# Reading a nanobody's interface with CheW

Our target is the chemotaxis protein CheW from Oxalobacteraceae: MAKQTYGNSTALVDEEDVTETRQYLTFSVGTEVFALAIATIKEILRNVQLATVPLMPSHMRGVINLRGAVVPVIDLALLFERSATEISKRTSVIVLEISDEGESLDIGIMVDAVSAVIEIGEEKIEPAPSFGTPVRAEFIEGLGKLDEGFVIILNAERTFSLRNMAPEPEADA

Our starting binder is a 115-residue nanobody (VHH): QLQLVESGGGLVQAGGSMRLSCAASRNIFNLIVGWHRQAPGKQRELVAKIDFYDTNYADSVKGRFTISRDNTKNTVYLQMNSLKVEDTAVYYCAADDFLRRESYWGQGTQVTVSS

Computed backbone of the complex, before any changes:
Amino acid sequence: MAKQTYGNSTALVDEEDVTETRQYLTFSVGTEVFALAIATIKEILRNVQLATVPLMPSHMRGVINLRGAVVPVIDLALLFERSATEISKRTSVIVLEISDEGESLDIGIMVDAVSAVIEIGEEKIEPAPSFGTPVRAEFIEGLGKLDEGFVIILNAERTFSLRNMAPEPEADA
Amino acid sequence: QLQLVESGGGLVQAGGSMRLSCAASRNIFNLIVGWHRQAPGKQRELVAKIDFYDTNYADSVKGRFTISRDNTKNTVYLQMNSLKVEDTAVYYCAADDFLRRESYWGQGTQVTVSS
């Protein structure tokens, strides 16, 4: 099949909202599963070789050379204030394109494993609660309702903004 | 462009086993890969797929078929055990490049299960 048309041209059922579904990549950080919109993802890498740089922010794992460009790699576990990701054969770097202050830039995020590509209708995405979230609520785009629970959908720009991840110098020893 | 070439099909007796291979022309790690089949007069149906590390199977083949891949060889496999006459079909390798929103198909390989 060379190409598949997406969507439903005769959707008359409001309950399903068949005109708007989005694809998400799910991935694990520790025992939890998160999701990012496929539209923000440029590449998924494994077995990357990271280079360290002087004065790295505390949540940064290093940089990679991606076709000649230097791309910073953030350890998502560290960004979520947990222990650093333990490198394994499933460890992956998800390369995102984000907008920061009107500038487009590429950033890699290190996760324990990528899991699946899923579709979630907009009607199944609920606002994040103001409390009790496993990560800072500002990082959360919403909660995607699945057949067996929820998945936390991250907002790429809010989570990976360099302003939010810059070492605000305070805690560096 | 991605080229997919199936091999390994043929004639087998019911209760037998067969392994299909699908060679891809480039790296398949970021693709959802799988196998579909089409019996005469029927619609093409999903048999098995790999989504990174998770596998999914049609109910009719669970416990009998195993999908796997070797990303270093850009190859997807379908191990078919305990074959039934109902498994007779043309088997197609498929790959979905979800980042580019493109799907690719092989030309198919015939599997015929004789009683």

The site spans CheW strands carrying L25, I44 and V114 through V117, along with helix residue I38 and loop residues I41, R46 and R90. The nanobody meets it with all three binding loops: F29, N30 and I32 in CDR1, D51, F52 and Y53 in CDR2, and F98 and L99 in CDR3. Numbering is sequential along each chain and follows no antibody scheme.

Every structure and binding effect here is computed, and none is measured. Each design adds mutations to the best binder so far, which we call the reference, and is compared with it.

## 1. Y53Q and F98V

Binder Y53 rests against target R90, and binder F98 sits among target I38, I44 and V117. Might you tell me whether Y53Q with F98V makes a weaker binder?

Yes, it is predicted to be weaker, and no reliable pose emerges. Valine may be too short to cover that hydrophobic patch, though either mutation could be responsible. We keep the starting design.

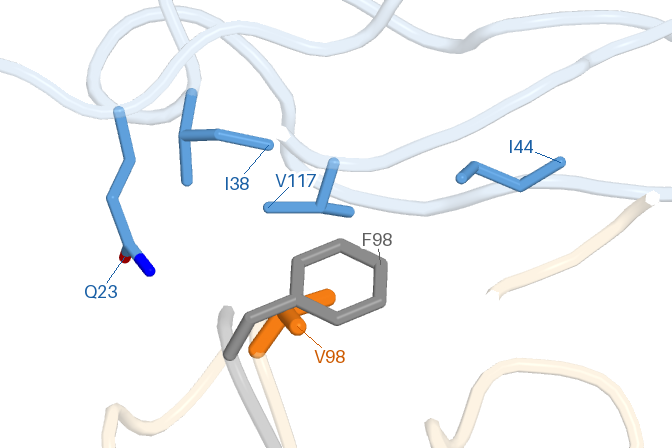
F98V on the reference pose near target I38, I44 and V117, with the old side chain gray, the new one orange and target residues blue. Dashes in these pictures mark polar contacts in a single prediction; the text follows the consensus of the predictions, so the two can differ.

## 2. F52H and Y53P

In CDR2, F52 touches target L25, I44, V114, S115 and A116, while its neighbor Y53 meets R90. Does F52H with Y53P make the association less stable?

Yes, the modelled association is less stable, and its geometry is uncertain. Histidine may be too polar for this largely nonpolar surface, and proline may distort the loop. Neither is kept.

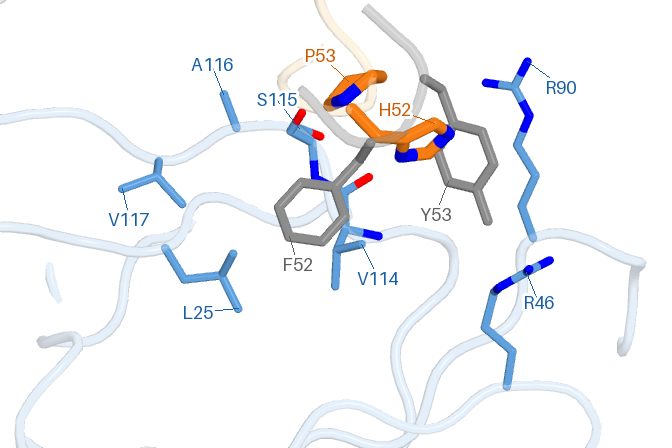
F52H and Y53P on the reference pose, near target L25, R90 and V114 through V117.

## 3. Y53E

Now Y53E alone replaces the ring lying against target R90 with a negatively charged side chain. How would you describe its impact on binding?

Negative, the prediction says, so the reference stands. The binder cannot be placed with confidence. Perhaps, in this particular sequence, the ring provides support that a charge cannot replace.

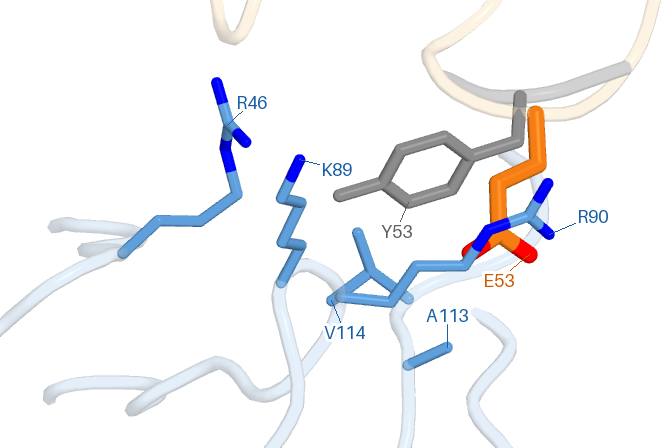
Y53E on the reference pose, near target R46, K89 and R90.

## 4. D51G and Y53P

Binder D51 touches target A116 and hydrogen-bonds to the backbone of V117, while binder Y53 leans on R90. Is D51G with Y53P likely to make the binder stickier?

No, it is expected to be less sticky, and we keep neither mutation. There is no dependable pose to inspect, but flexible glycine and rigid proline could together reshape CDR2 while removing useful contacts.

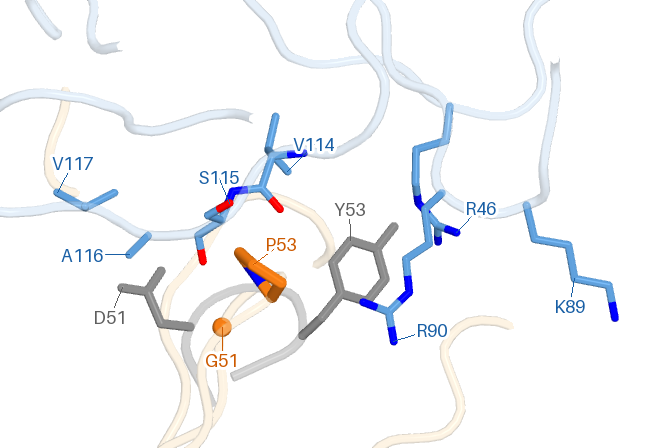
D51G and Y53P on the reference pose, near target R90, A116 and V117.

## 5. Y53F and R101K

Y53F removes the hydroxyl from the ring beside target R90, and R101K changes a CDR3 residue that only grazes target Q23. True or false: this pair boosts affinity?

False; predicted affinity goes down, and the reference stays. No trustworthy pose results, and the contacts do not explain why such conservative mutations cost anything.

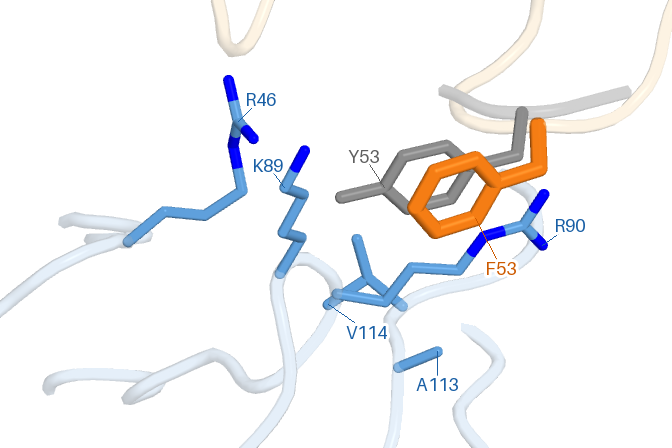
Y53F on the reference pose, near target R46, K89 and R90.

## 6. R100K and S103Y

Neither R100 nor S103 in CDR3 makes lasting contact with CheW. Could you tell me whether R100K with S103Y weakens the binder?

It is predicted to be stronger, in fact, and becomes the reference. The pose shifts and binder Y103 lies against target Q4 and Y6, while binder K100 still has no regular partner. The new ring plausibly extends the interface, although the two mutations are not tested separately.

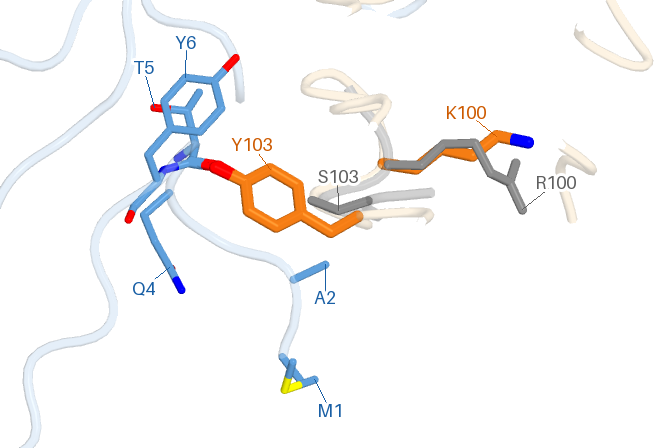
R100K and S103Y, with target M1, A2, Q4, T5 and Y6.

## 7. D51T

In the new reference, binder D51 still touches target A116 and bonds to the V117 backbone. Does D51T make the association less stable?

Yes, far less stable by prediction, so we discard it. No convincing pose is found. Threonine branches right beside the backbone, a shape that may fit poorly against this strand.

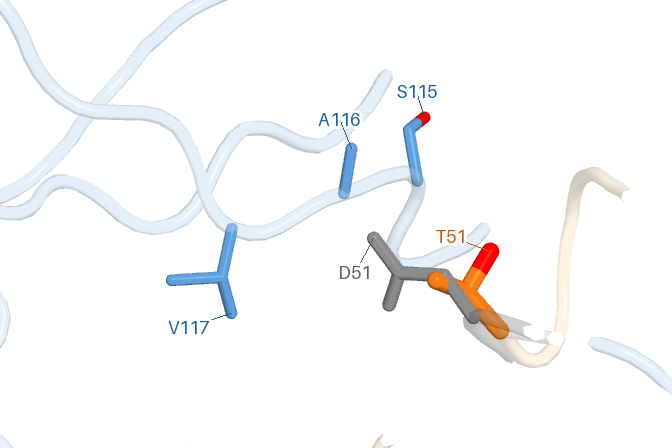
D51T on the reference pose, beside target S115, A116 and V117.

## 8. N30S and Y53H

Binder N30 nestles against target I44 and hydrogen-bonds to its backbone, while binder Y53 contacts R90. What impact would you expect from N30S with Y53H?

A strongly negative one is predicted, and the reference holds. The binder's placement becomes uncertain. Serine may be too short to make asparagine's hydrogen bond, but the histidine could also contribute.

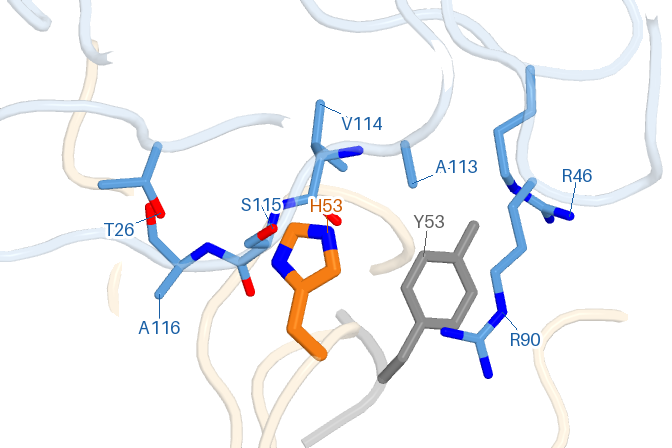
Y53H on the reference pose, near target R46, R90 and V114.

## 9. D51I and F52M

Binder D51 meets target A116 and V117, and binder F52 now covers L25, I44 and V114 through V117. Are D51I and F52M likely to make the binder stickier?

No, it is computed to be far less sticky, with no reliable pose, and both are dropped. Isoleucine branches early, as threonine does, and methionine lacks phenylalanine's flat face. Either might spoil the fit.

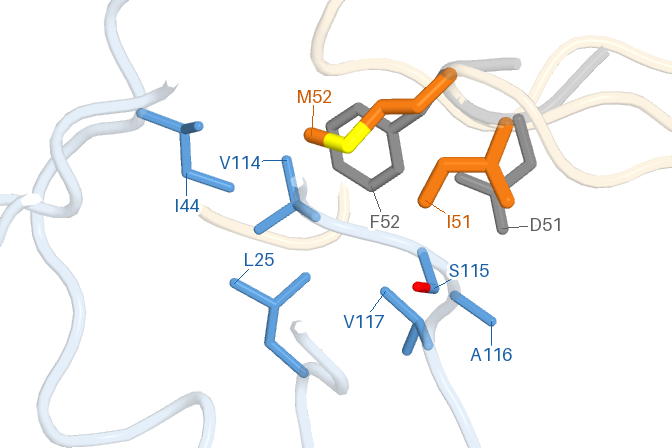
D51I and F52M, with target L25, I44 and V114 through V117.

## 10. D51L and E102I

D51L replaces the aspartate that touches target A116 and bonds to V117, while E102I changes a CDR3 residue with no consistent partner. True or false: these mutations boost affinity?

True, predicted affinity goes up, and this becomes the reference. Binder L51 presses against target A116 and V117, and binder I102 reaches target K3. The hydrogen bond goes, as does the contact between binder I32 and V117.

Leucine branches farther out than threonine or isoleucine, which may let it cover this nonpolar spot comfortably. Some or all of the gain could still come from E102I.

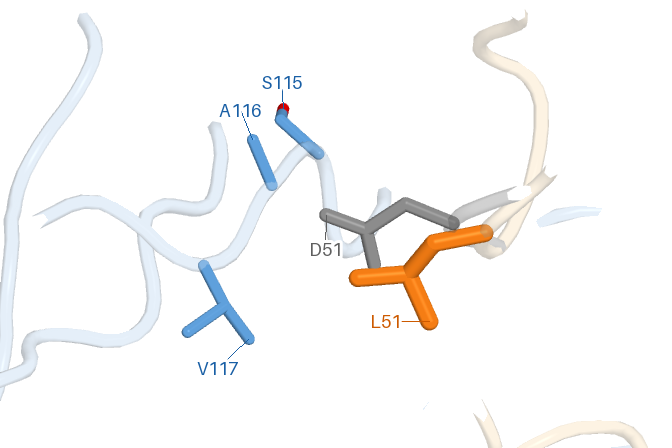
D51L beside target S115, A116 and V117.

## 11. L51M and F52T

Binder L51 covers target A116 and V117, and binder F52 contacts L25, I44, V114 and S115. Would you say that L51M with F52T makes a weaker binder?

Yes, a far weaker one in the prediction, so neither stays. M51 retains leucine's partners, and T52 hydrogen-bonds to the backbone of target V114 and S115. Binder I32 regains target V117, while binder L99 loses target I38. The likeliest reading is that the new hydrogen bonds cannot repay the loss of the aromatic ring's packing.

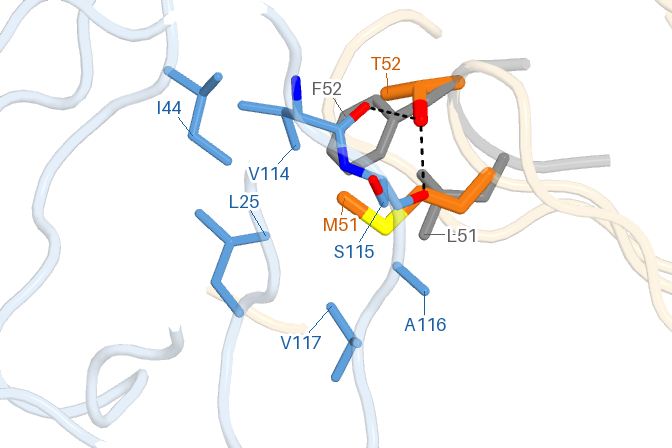
L51M and F52T, with target L25, I44 and V114 through V117.

## 12. Y53E

Binder Y53 still rests on target R90, in a reference now carrying D51L, R100K, E102I and S103Y. Does Y53E make this association less stable?

No, the modelled association becomes more stable, and we carry E53 forward. It forms a salt bridge with target R46 and still touches R90, while binder F29 gains contact with target L45.

A negative charge plausibly suits these two arginines. Yet the same mutation loses in design 3, so the intervening mutations may have positioned the loop to use it.

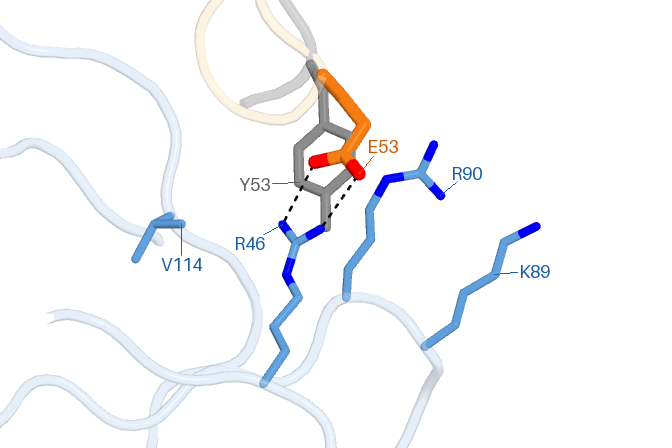
Y53E near target R46, K89, R90 and V114.

## 13. N30D and E53Y

Binder N30 bonds to the backbone of target I44, and binder E53 engages R46 and R90. How would you describe the impact of N30D with E53Y?

Strongly negative, by prediction, and both are set aside. No clear pose emerges. Tyrosine cannot form the salt bridge, and aspartate lacks asparagine's hydrogen-bond donor, so both positions may suffer.

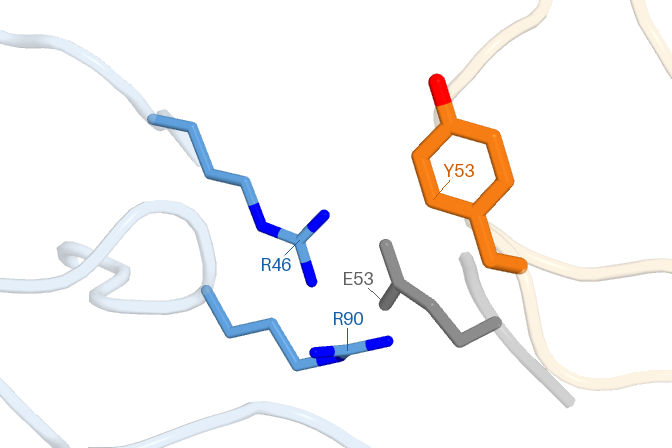
E53Y on the reference pose, beside target R46 and R90.

## 14. N30T

N30T changes only the CDR1 asparagine that touches target I44 and bonds to its backbone. Is it likely to make the binder stickier?

No, it is predicted to be far less sticky, so N30 stays. T30 touches I44 without the hydrogen bond. Binder F52 loses I44 and binder E53 loses both arginines, although binder D54 gains target A116. This suggests that asparagine's bond helps align the wider interface.

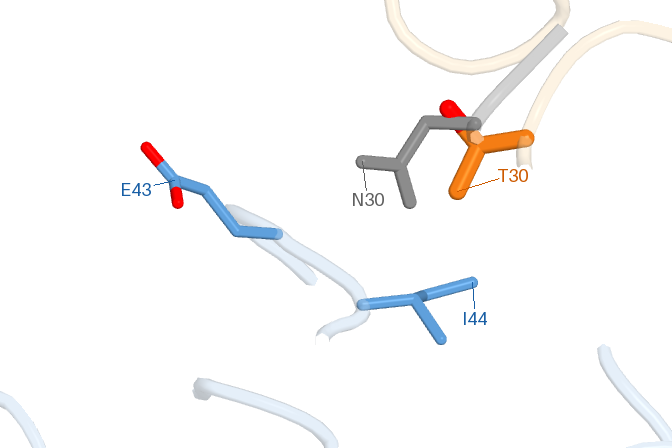
N30T beside target E43 and I44.

## 15. E53Y and D54F

Binder E53 pairs with target R46 and touches R90, while its CDR2 neighbor D54 only brushes target S115 and A116. True or false: E53Y with D54F boosts affinity?

False; computed affinity falls sharply, and the reference stands. The binder adopts a different pose, with Y53 against target L162 and R163 and hydrogen-bonded to the latter. Binder F54 meets target L55, P57, M60, M165 and A166. Trading two acids for rings may undermine the original fit while favoring another hydrophobic surface.

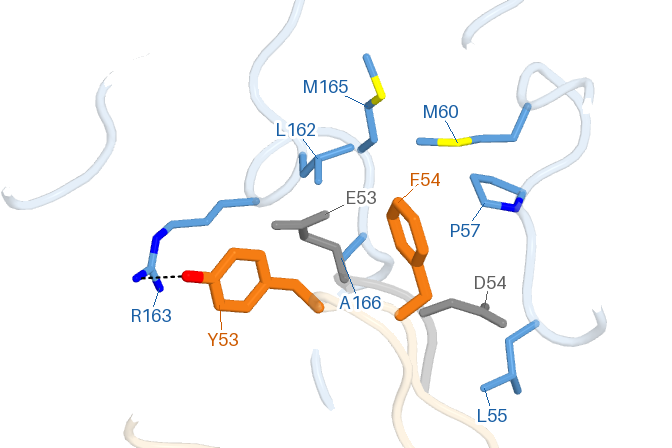
E53Y and D54F, with the old binder laid onto the new pose, near target L55, P57, M60, L162, R163 and M165.

## 16. F98W

In CDR3, F98 sits among target I38, I44 and V117. Might you tell me whether F98W makes a weaker binder?

Yes, it is predicted to be far weaker and has no dependable pose, so F98 stays. Tryptophan may be too bulky here. Together with the loss involving valine in design 1, this suggests a patch sized for phenylalanine.

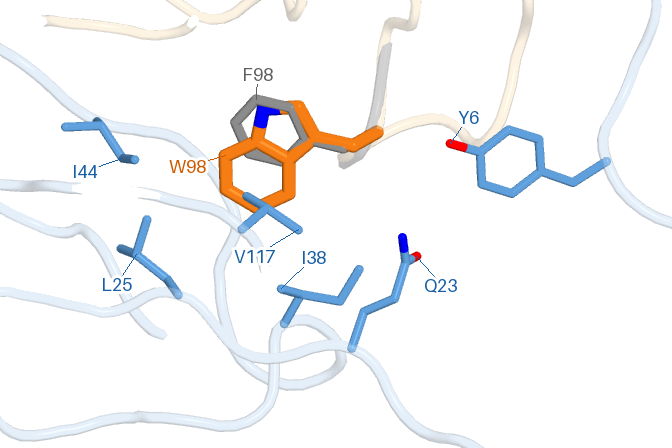
F98W among target Y6, Q23, L25, I38, I44 and V117.

## What does CheW want from a binder?

The best overall is design 12, which carries D51L, Y53E, R100K, E102I and S103Y and is predicted to bind far better than the start, with a confidently modelled interface.

Its sequence is: QLQLVESGGGLVQAGGSMRLSCAASRNIFNLIVGWHRQAPGKQRELVAKILFEDTNYADSVKGRFTISRDNTKNTVYLQMNSLKVEDTAVYYCAADDFLKRIYYWGQGTQVTVSS

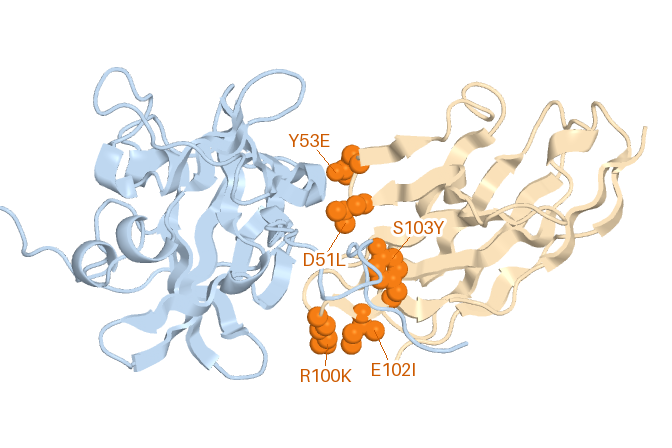
The final complex, with the target pale blue, the binder pale orange and side chains that differ from the start as orange spheres.

The predictions favor a hydrophobic center with closely matched shapes. Binder F52 covers target L25, I44, V114 and S115, and binder F98 covers I38, I44 and V117. Around them, binder L51 meets A116 and V117, binder L99 meets I38 and I41, and binder F29 lies along I44 through R46.

They also favor two polar anchors: asparagine at binder position 30 for the target's I44 backbone, and glutamate at 53 for target R46, though the glutamate helps only in the later background. At the edge, binder D96 and Y103 touch target Y6. The individual contributions of binder L51, K100, I102 and Y103 remain unresolved, because they arrive in pairs.

The predictions most directly disfavor threonine at 30 or 51 and tryptophan at 98. Paired mutations also caution against replacing F52, shrinking F98, putting proline at 53, or making both 53 and 54 aromatic.